Antibody variants against an SCP2 domain-containing protein

The target is an SCP2 domain-containing protein from Gammaproteobacteria: MQDARELLTRLPLCFKPDAAGDLSMTAQYLTQHPVYITIENGHCSAHEGLARAPDVTFRIRDDHLIKLMTGRMRGITAFLTGRLKVEGNYRLAQKLQQVFDTSRLR

The starting Fv, its heavy chain (HC) and light chain (LC) each numbered sequentially, is: VH: EVQLVESGAEVKKPGSSVKVSCKASGGTSDINLISWVRQAPGQGLEWMGRILFEVDHPRYAQKFQGRVTITADESTSTAYMELSSLRSEDTAVYYCARIQVPGLMLRMAYWGQGTTVTVSS VL: QSALTQPASVSGSLGQSVTISCTGTSSNIGGGYYVSWYQQHPGKAPNLMIYDTNRQSGVSNRFSGSKSGNTASLTISGLQAEDEADYYCSSLTTSNTWVFGGGTKLTVL

This is the structural model for those sequences.
Amino acid sequence: MQDARELLTRLPLCFKPDAAGDLSMTAQYLTQHPVYITIENGHCSAHEGLARAPDVTFRIRDDHLIKLMTGRMRGITAFLTGRLKVEGNYRLAQKLQQVFDTSRLR
Amino acid sequence: EVQLVESGAEVKKPGSSVKVSCKASGGTSDINLISWVRQAPGQGLEWMGRILFEVDHPRYAQKFQGRVTITADESTSTAYMELSSLRSEDTAVYYCARIQVPGLMLRMAYWGQGTTVTVSS
Amino acid sequence: QSALTQPASVSGSLGQSVTISCTGTSSNIGGGYYVSWYQQHPGKAPNLMIYDTNRQSGVSNRFSGSKSGNTASLTISGLQAEDEADYYCSSLTTSNTWVFGGGTKLTVL
């Protein structure tokens, strides 16, 4: 059984500090049970709930998030079909995709 | 090398419809995303919509919503753009363009030769 | 709707440089969406020159892109006669659509 909240809280285990460089950002996932990800100084952590001032917010249904995180749907496909809505800084959203290897969530 | 070949020029009457084809060849990307862009004589480029072949998912500019239908036939690598209820101001060159995706820097990297559609007043 | 603003025309002399601006809003450039630049000669299809700050393959290093805030710029150095064309910027929007600027006619004097 796959759970969007569980996948999102495990996302830091997929973090690639070498790829992140000096990246500092907060990404918020508006799933059924929201989770936000904080990246700073080569460290990544996940927190349940809402961030005060996220740099980017992803609006996505739980079932679509599960497909996205498990490689059953491509991020670009989710974005173009409206299943993933990106609010805030699009460039940071792009950088975020570069600093995780989600193959570990399978 | 990506190539986009569009169907031939068309002359249409007001109130009718036109369907332009765009056959893509070359390239090895498993994401096939085609945009349609028109240009009236002496005017600028105007984005009409696009389609993602793999899920047959079109998206339209608000101006054309309700008059444009964009479809794809993945088996022939062909996109179609149909514009209905034609008016004289729809006289334009209609381009298809393939969007490159890598790095999420979506850009129209390859263009068809253009299809001239003339709507007689 | 045309949310990207370009000057209608610019001019420059052979061998000099010219800069064409493209100013958007928070719903496109200001939201971090990339600007692409297209060159179009009369009777020809547009040709991708620049995406964000990168040159498309085969494009001369005389063409460069830059950005600051809500404004992207295309700079053409060492102007040549064949650079005389129309130039368009384009960007994604927050509505998952694309927009073009109104176009800039470059005249090489």
């Amino acid at each position: 059984m796959q759970d969007a909240r569980e996948l999102l809280t495990r996302l830091p285990l997929c973090f690639k500090p070498d790829a992140a460089g000096d990246l500092s950002m907060t990404a918020q996932y508006l799933t059924q049970h929201p989770v936000y990800i904080t990246i700073e100084n080569g460290h990544c952590s996940a927190h349940e709930g809402l961030a005060r001032a996220p740099d980017v917010t992803f609006r996505i249904r739980d079932d679509h998030l599960i497909k996205l995180m498990t490689g059953r749907m491509r991020g670009i496909t989710a974005f173009l079909t409206g299943r993933l809505k990106v609010e805030g800084n699009y460039r940071l959203a792009q950088k975020l995709q570069q600093v995780f290897d989600t193959s570990r969530l399978r | 090398e990506v190539q986009l070949v569009e169907s031939g020029a068309e002359v249409k009457k007001p109130g009718s419809s036109v369907k332009v084809s765009c056959k893509a060849s070359g390239g090895t990307s498993d994401i096939n995303l085609i945009s349609w862009v028109r240009q009236a004589p002496g005017q600028g480029l105007e984005w009409m919509g696009r389609i993602l072949f793999e899920v047959d998912h079109p998206r339209y500019a608000q101006k054309f919503q309700g008059r444009v239908t964009i479809t794809a036939d993945e088996s022939t690598s062909t996109a179609y753009m149909e514009l209905s209820s034609l008016r004289s101001e729809d006289t334009a060159v209609y381009y298809c363009a393939r969007i490159q995706v890598p790095g999420l820097m979506l850009r129209m990297a390859y263009w068809g030769q253009g299809t001239t559609v003339t709507v007689s007043s | 709707q045309s949310a990207l603003t370009q000057p209608a025309s610019v001019s420059g002399s052979l061998g000099q440089s010219v800069t064409i601006s493209c100013t958007g809003t928070s719903s496109n450039i200001g939201g971090g969406y990339y600007v692409s630049w297209y060159q179009q000669h009369p009777g020809k299809a547009p040709n991708l020159m620049i995406y964000d700050t990168n040159r498309q393959s085969g494009v001369s290093n005389r063409f460069s892109g830059s950005k600051s805030g809500n404004t992207a710029s295309l700079t053409i150095s060492g102007l040549q006669a064949e650079d005389e064309a129309d130039y368009y910027c384009s960007s994604l929007t927050t509505s998952n659509t694309w927009v073009f600027g109104g176009g800039t006619k470059l005249t090489v004097l």

All structures and outcomes here are computed predictions, and none has been measured.

1. With LC D52T in place, the target is predicted to be engaged worse than by the starting design, our first baseline. LC Asp52, in CDR-L2, forms a salt bridge with target Arg91, whereas threonine makes no lasting contact. Losing the negative charge opposite that arginine is the likely cost.

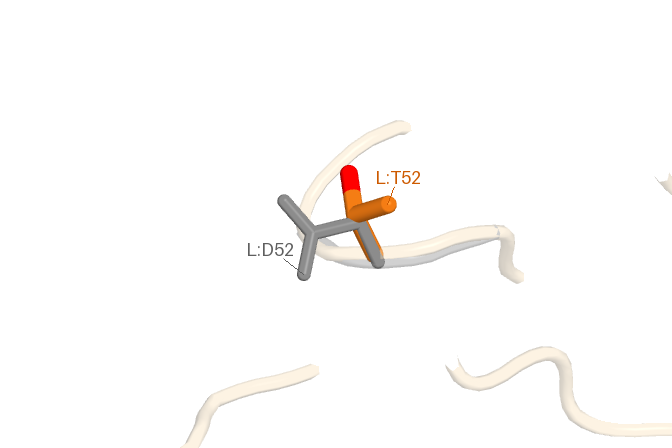
LC D52T, with the old binder overlaid on the new pose, the old side chain gray and the new orange; target residues, blue in other close-ups, are too distant to appear. Each close-up shows one of several predicted models, with close polar atoms joined by dashes; the text goes by what most predictions agree on, which may be fewer bonds.

2. HC V55E is a probable improvement. In CDR-H2, valine only grazes target Thr81. Glutamate lies against target Thr77 and Thr81 and forms a salt bridge with Arg83, so both its length and its charge seem useful. The HC Leu104 backbone also gains a hydrogen bond to target Gln94. This mutant becomes the baseline.

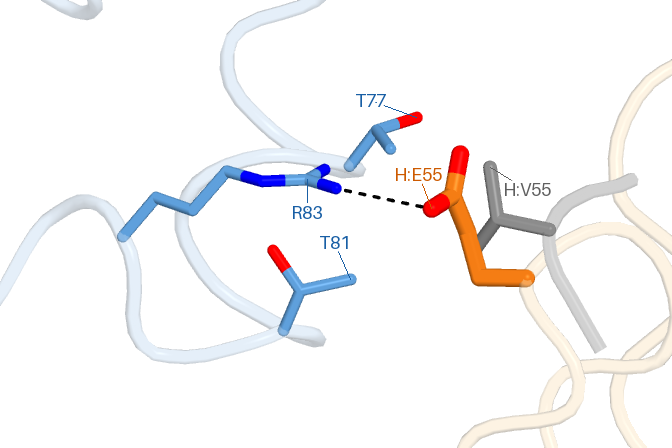
HC V55E with target Thr77, Thr81 and Arg83.

3. As a result of LC N96L, predicted affinity decreases. This CDR-L3 asparagine hydrogen-bonds to the backbone of target Phe79. Leucine rests against target Phe79 and Leu80, but its side chain cannot make that bond. Among other shifts, LC Gly31 loses its backbone bond to target Tyr90. Nonpolar contact appears to be a poor substitute here.

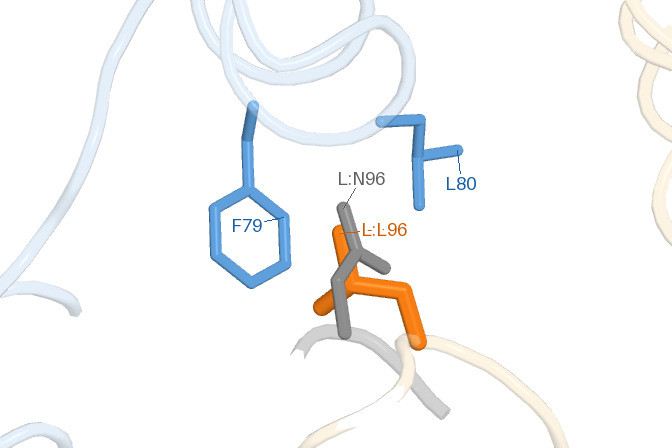
LC N96L with target Phe79 and Leu80.

4. With LC Y34Q in place, modelled binding is weaker than the baseline's. The CDR-L1 tyrosine contacts target Tyr90, Arg91 and Gln94 and hydrogen-bonds to the last, while glutamine merely brushes Gln94. Target Arg91 also loses its contacts with LC Gly32 and Lys67. A flexible amide apparently cannot replace the broad ring.

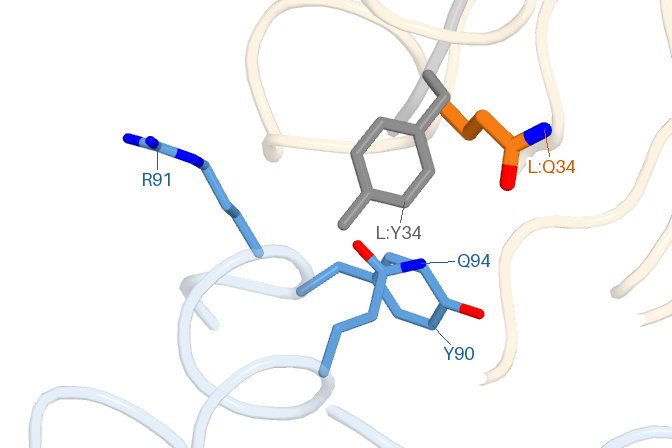
LC Y34Q with target Tyr90, Arg91 and Gln94.

5. LC Y34W is a probable impairment, and a large one. Of the tyrosine's partners, tryptophan keeps only target Tyr90. The backbone bonds from LC Gly31 and Gly32 disappear, as does the LC Lys67 contact with target Arg91. Aromatic character alone seems insufficient, and the bulkier ring may unseat the loop.

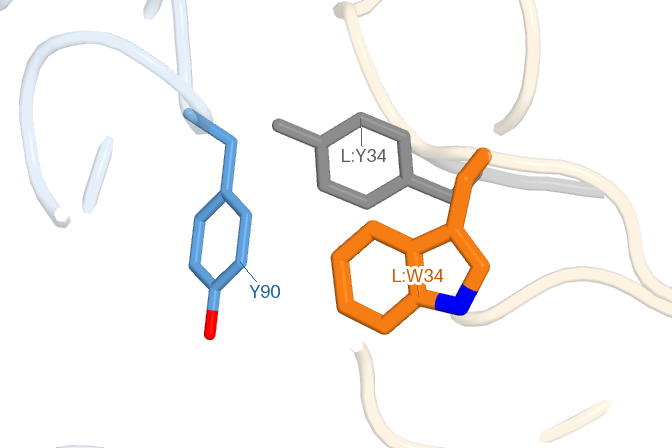
LC Y34W with target Tyr90, the old binder overlaid on the new pose.

6. As a result of HC E55M + LC Y33W, predicted affinity falls sharply. Methionine gives up the salt bridge to target Arg83 and only skims Thr77 and Thr81. In CDR-L1, tryptophan keeps target Tyr90 and adds Phe79. CDR-H3 gains backbone hydrogen bonds, but LC Gly31 and Gly32 lose theirs. The missing charge, a disturbed CDR-L1 or both could be responsible.

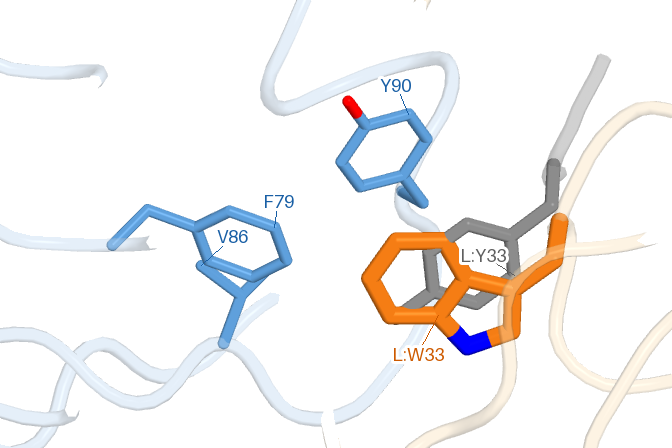
LC Y33W with target Phe79, Val86 and Tyr90.

7. With HC M105K + LC T94S in place, the target is predicted to be engaged better than by the baseline. These positions, in CDR-H3 and CDR-L3 respectively, have no persistent target contact before or after. The contacts therefore leave the gain unexplained, and neither mutation can be credited alone. Both join the baseline.

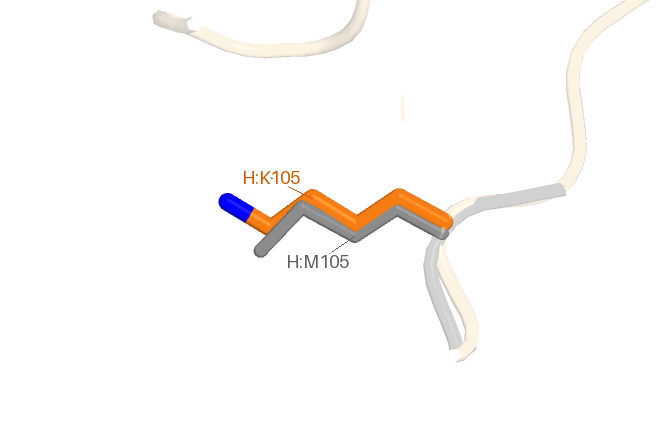
HC M105K, with no target residue near enough to show.

8. HC H57F + LC Q56A is probably a wash. In CDR-H2, phenylalanine keeps the histidine's contact with target Thr81 and also reaches Leu80. LC position 56, in CDR-L2, makes no stable contact with either side chain. The wider contact brings no evident benefit, and the baseline stays.

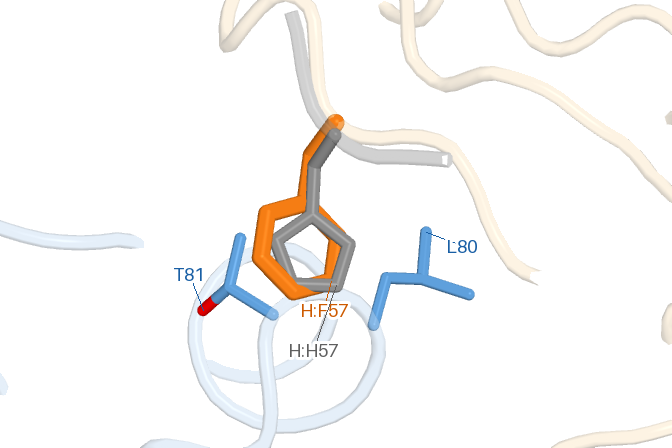
HC H57F with target Leu80 and Thr81.

9. As a result of HC R50L, computed affinity drops steeply. The CDR-H2 arginine hydrogen-bonds to the backbone of target Leu80, a residue the shorter leucine hardly reaches. LC Asn96 loses its bond to the same backbone. Although target Leu80 has a hydrophobic side chain, its backbone seems to need a polar partner.

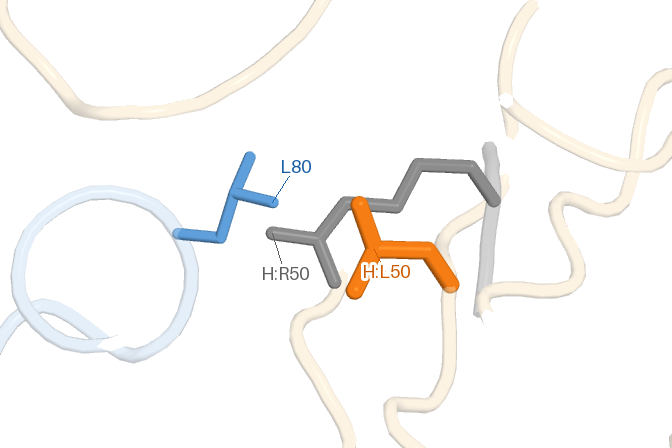
HC R50L with target Leu80.

10. With LC G32D + LC Y33I in place, predicted engagement is far worse than the baseline's. Beforehand, the LC Gly32 backbone bonds to target Arg91 and LC Tyr33 leans on target Tyr90. The mutant cannot be placed reliably on the target, so its contacts are unknown, and the effects of the two CDR-L1 mutations cannot be separated.

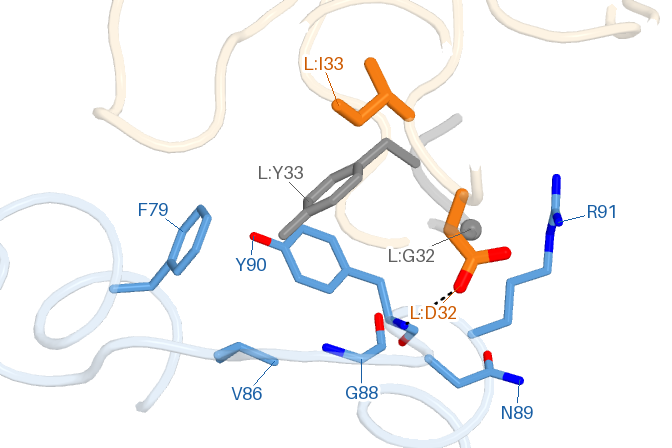
LC G32D + LC Y33I with target Phe79, Val86, Tyr90, Arg91 and their neighbours.

11. HC E55V + LC N96Q probably makes no net difference. Valine forfeits the salt bridge to target Arg83. Glutamine keeps the hydrogen bond to the backbone of target Phe79, though not the one to Leu80. Since valine is the poorer residue in mutant 2, glutamine may be compensating, but it is not tested alone. Neither mutation is kept.

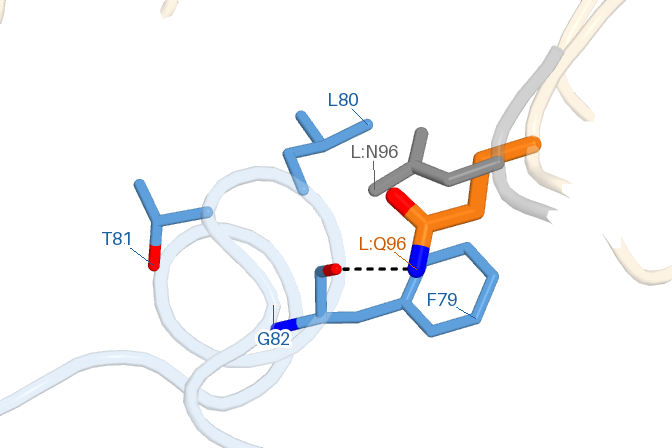
LC N96Q with target Phe79, Leu80, Thr81 and Gly82.

12. As a result of HC I31Q, expected affinity decreases. Both side chains sit against target Arg74 from CDR-H1, and glutamine adds a hydrogen bond to target Thr77, so the contacts do not explain the loss. Possibly the new bond fails to repay the cost of stripping water from the amide.

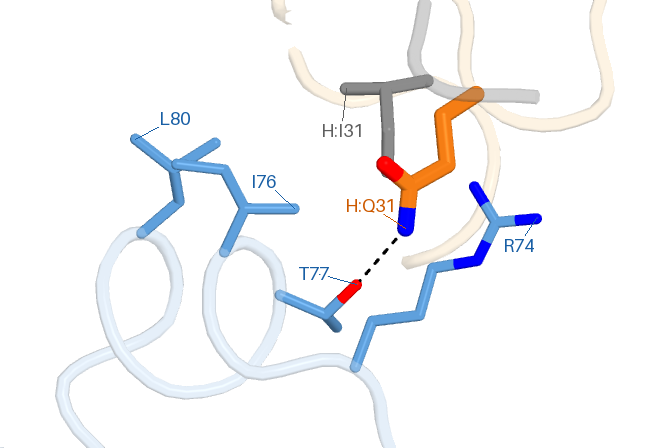
HC I31Q with target Arg74, Ile76, Thr77 and Leu80.

13. With LC G32S in place, the target is modelled as less well engaged than by the baseline. Serine retains the backbone bond to target Arg91 and now presses against that residue, while LC Lys67 loses contact with it. Glycine's small size or backbone freedom may suit this part of CDR-L1.

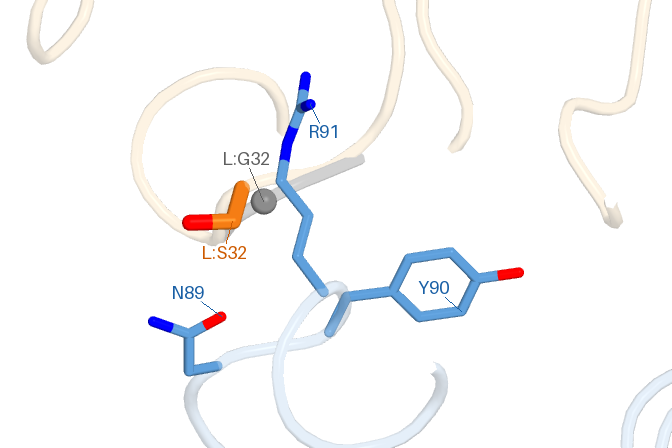
LC G32S with target Asn89, Tyr90 and Arg91.

14. HC E55Y + HC L106I is probably a severe impairment. Tyrosine removes the charge that pairs with target Arg83, and isoleucine alters the branching of a CDR-H3 side chain resting on target Ile76. No dependable pose emerges, so we cannot say what replaces those contacts, and either mutation could be at fault.

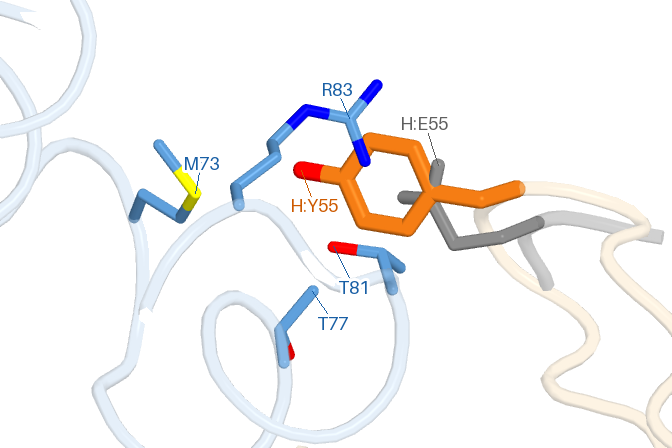
HC E55Y with target Met73, Thr77, Thr81 and Arg83.

15. After HC H57Y, predicted affinity holds. Tyrosine preserves the contact with target Thr81, hydrogen-bonds to its backbone and extends to Leu80. HC Ile31 also picks up target Ile76. A richer set of contacts need not mean a better design, and the baseline keeps histidine.

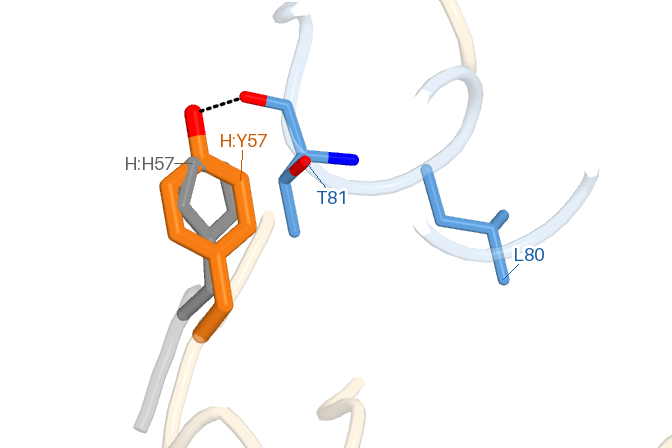
HC H57Y with target Leu80 and Thr81.

16. With HC P102N in place, the target is predicted to be engaged better than by the baseline. The CDR-H3 proline makes no lasting contact, and asparagine only grazes target Gln94. However, HC Leu104 now settles against target Tyr90 and Ala93, and HC Arg50 against target Leu80, although LC Tyr34 loses its hydrogen bond to target Gln94. Lifting proline's backbone constraint may let the loop fit more closely. The mutation is carried forward.

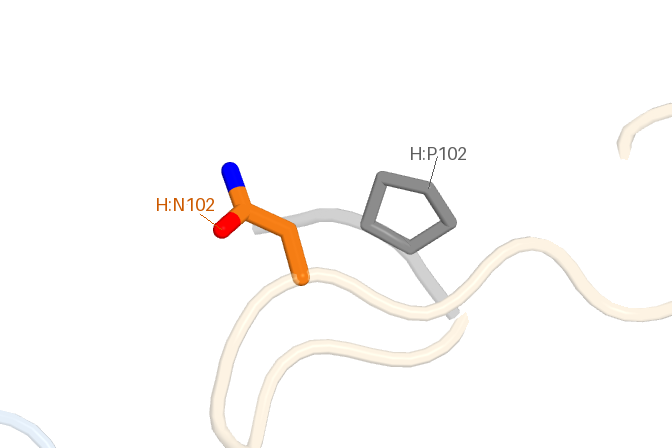
HC P102N, with no target residue close enough to draw.

17. HC H57F, now on its own, is a probable wash. As in mutant 8, phenylalanine adds target Leu80 to the existing Thr81 contact. The position seems indifferent among the rings tried, and the baseline stands.

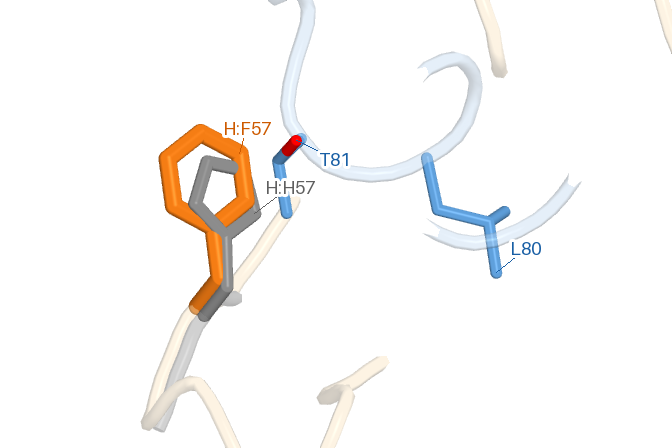
HC H57F beside target Leu80 and Thr81.

The best design is mutant 16, which carries HC V55E + HC P102N + HC M105K + LC T94S and is predicted to bind far better than the start: VH: EVQLVESGAEVKKPGSSVKVSCKASGGTSDINLISWVRQAPGQGLEWMGRILFEEDHPRYAQKFQGRVTITADESTSTAYMELSSLRSEDTAVYYCARIQVNGLKLRMAYWGQGTTVTVSS VL: QSALTQPASVSGSLGQSVTISCTGTSSNIGGGYYVSWYQQHPGKAPNLMIYDTNRQSGVSNRFSGSKSGNTASLTISGLQAEDEADYYCSSLTSSNTWVFGGGTKLTVL

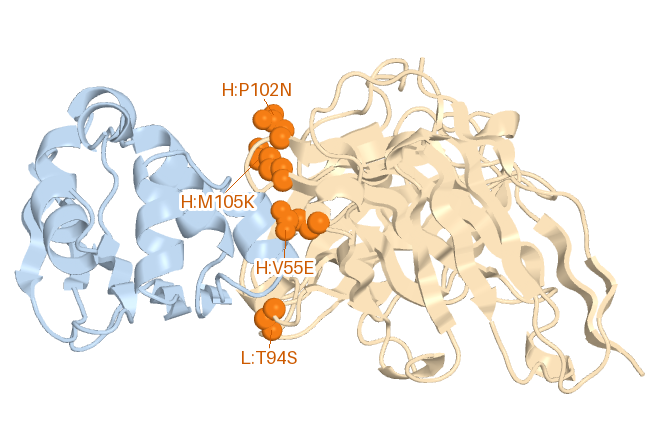
The final complex, with the target pale blue, the binder pale orange and side chains that differ from the start as orange spheres.

What does this target want from a binder? The predictions favor nonpolar cover for its exposed helical side chains. HC Ile31, Val101, Leu104 and Leu106 gather around target Ile76, HC Leu33 and Leu52 meet target Leu80, and LC Leu92 meets target Phe79. LC Tyr33 and Tyr34 lie against target Tyr90.

Around this patch, they favor acidic partners for the target's arginines: HC Glu55 for Arg83, LC Asp52 for Arg91 and, though never varied, HC Asp30 for Arg74. The target backbone at Phe79 and Leu80 calls for hydrogen-bond donors, supplied by HC Arg50 and LC Asn96. Asparagine is preferred to proline at HC 102, HC Lys105 and LC Ser94 are favored as a pair, and HC 57 accepts histidine, phenylalanine or tyrosine.

The predictions argue against removing the acids at HC 55 or LC 52, trading either donor for leucine, or putting glutamine at HC 31. In CDR-L1, they favor keeping glycine at LC 32 and tyrosine at LC 34, where neither an amide nor a larger ring serves as well.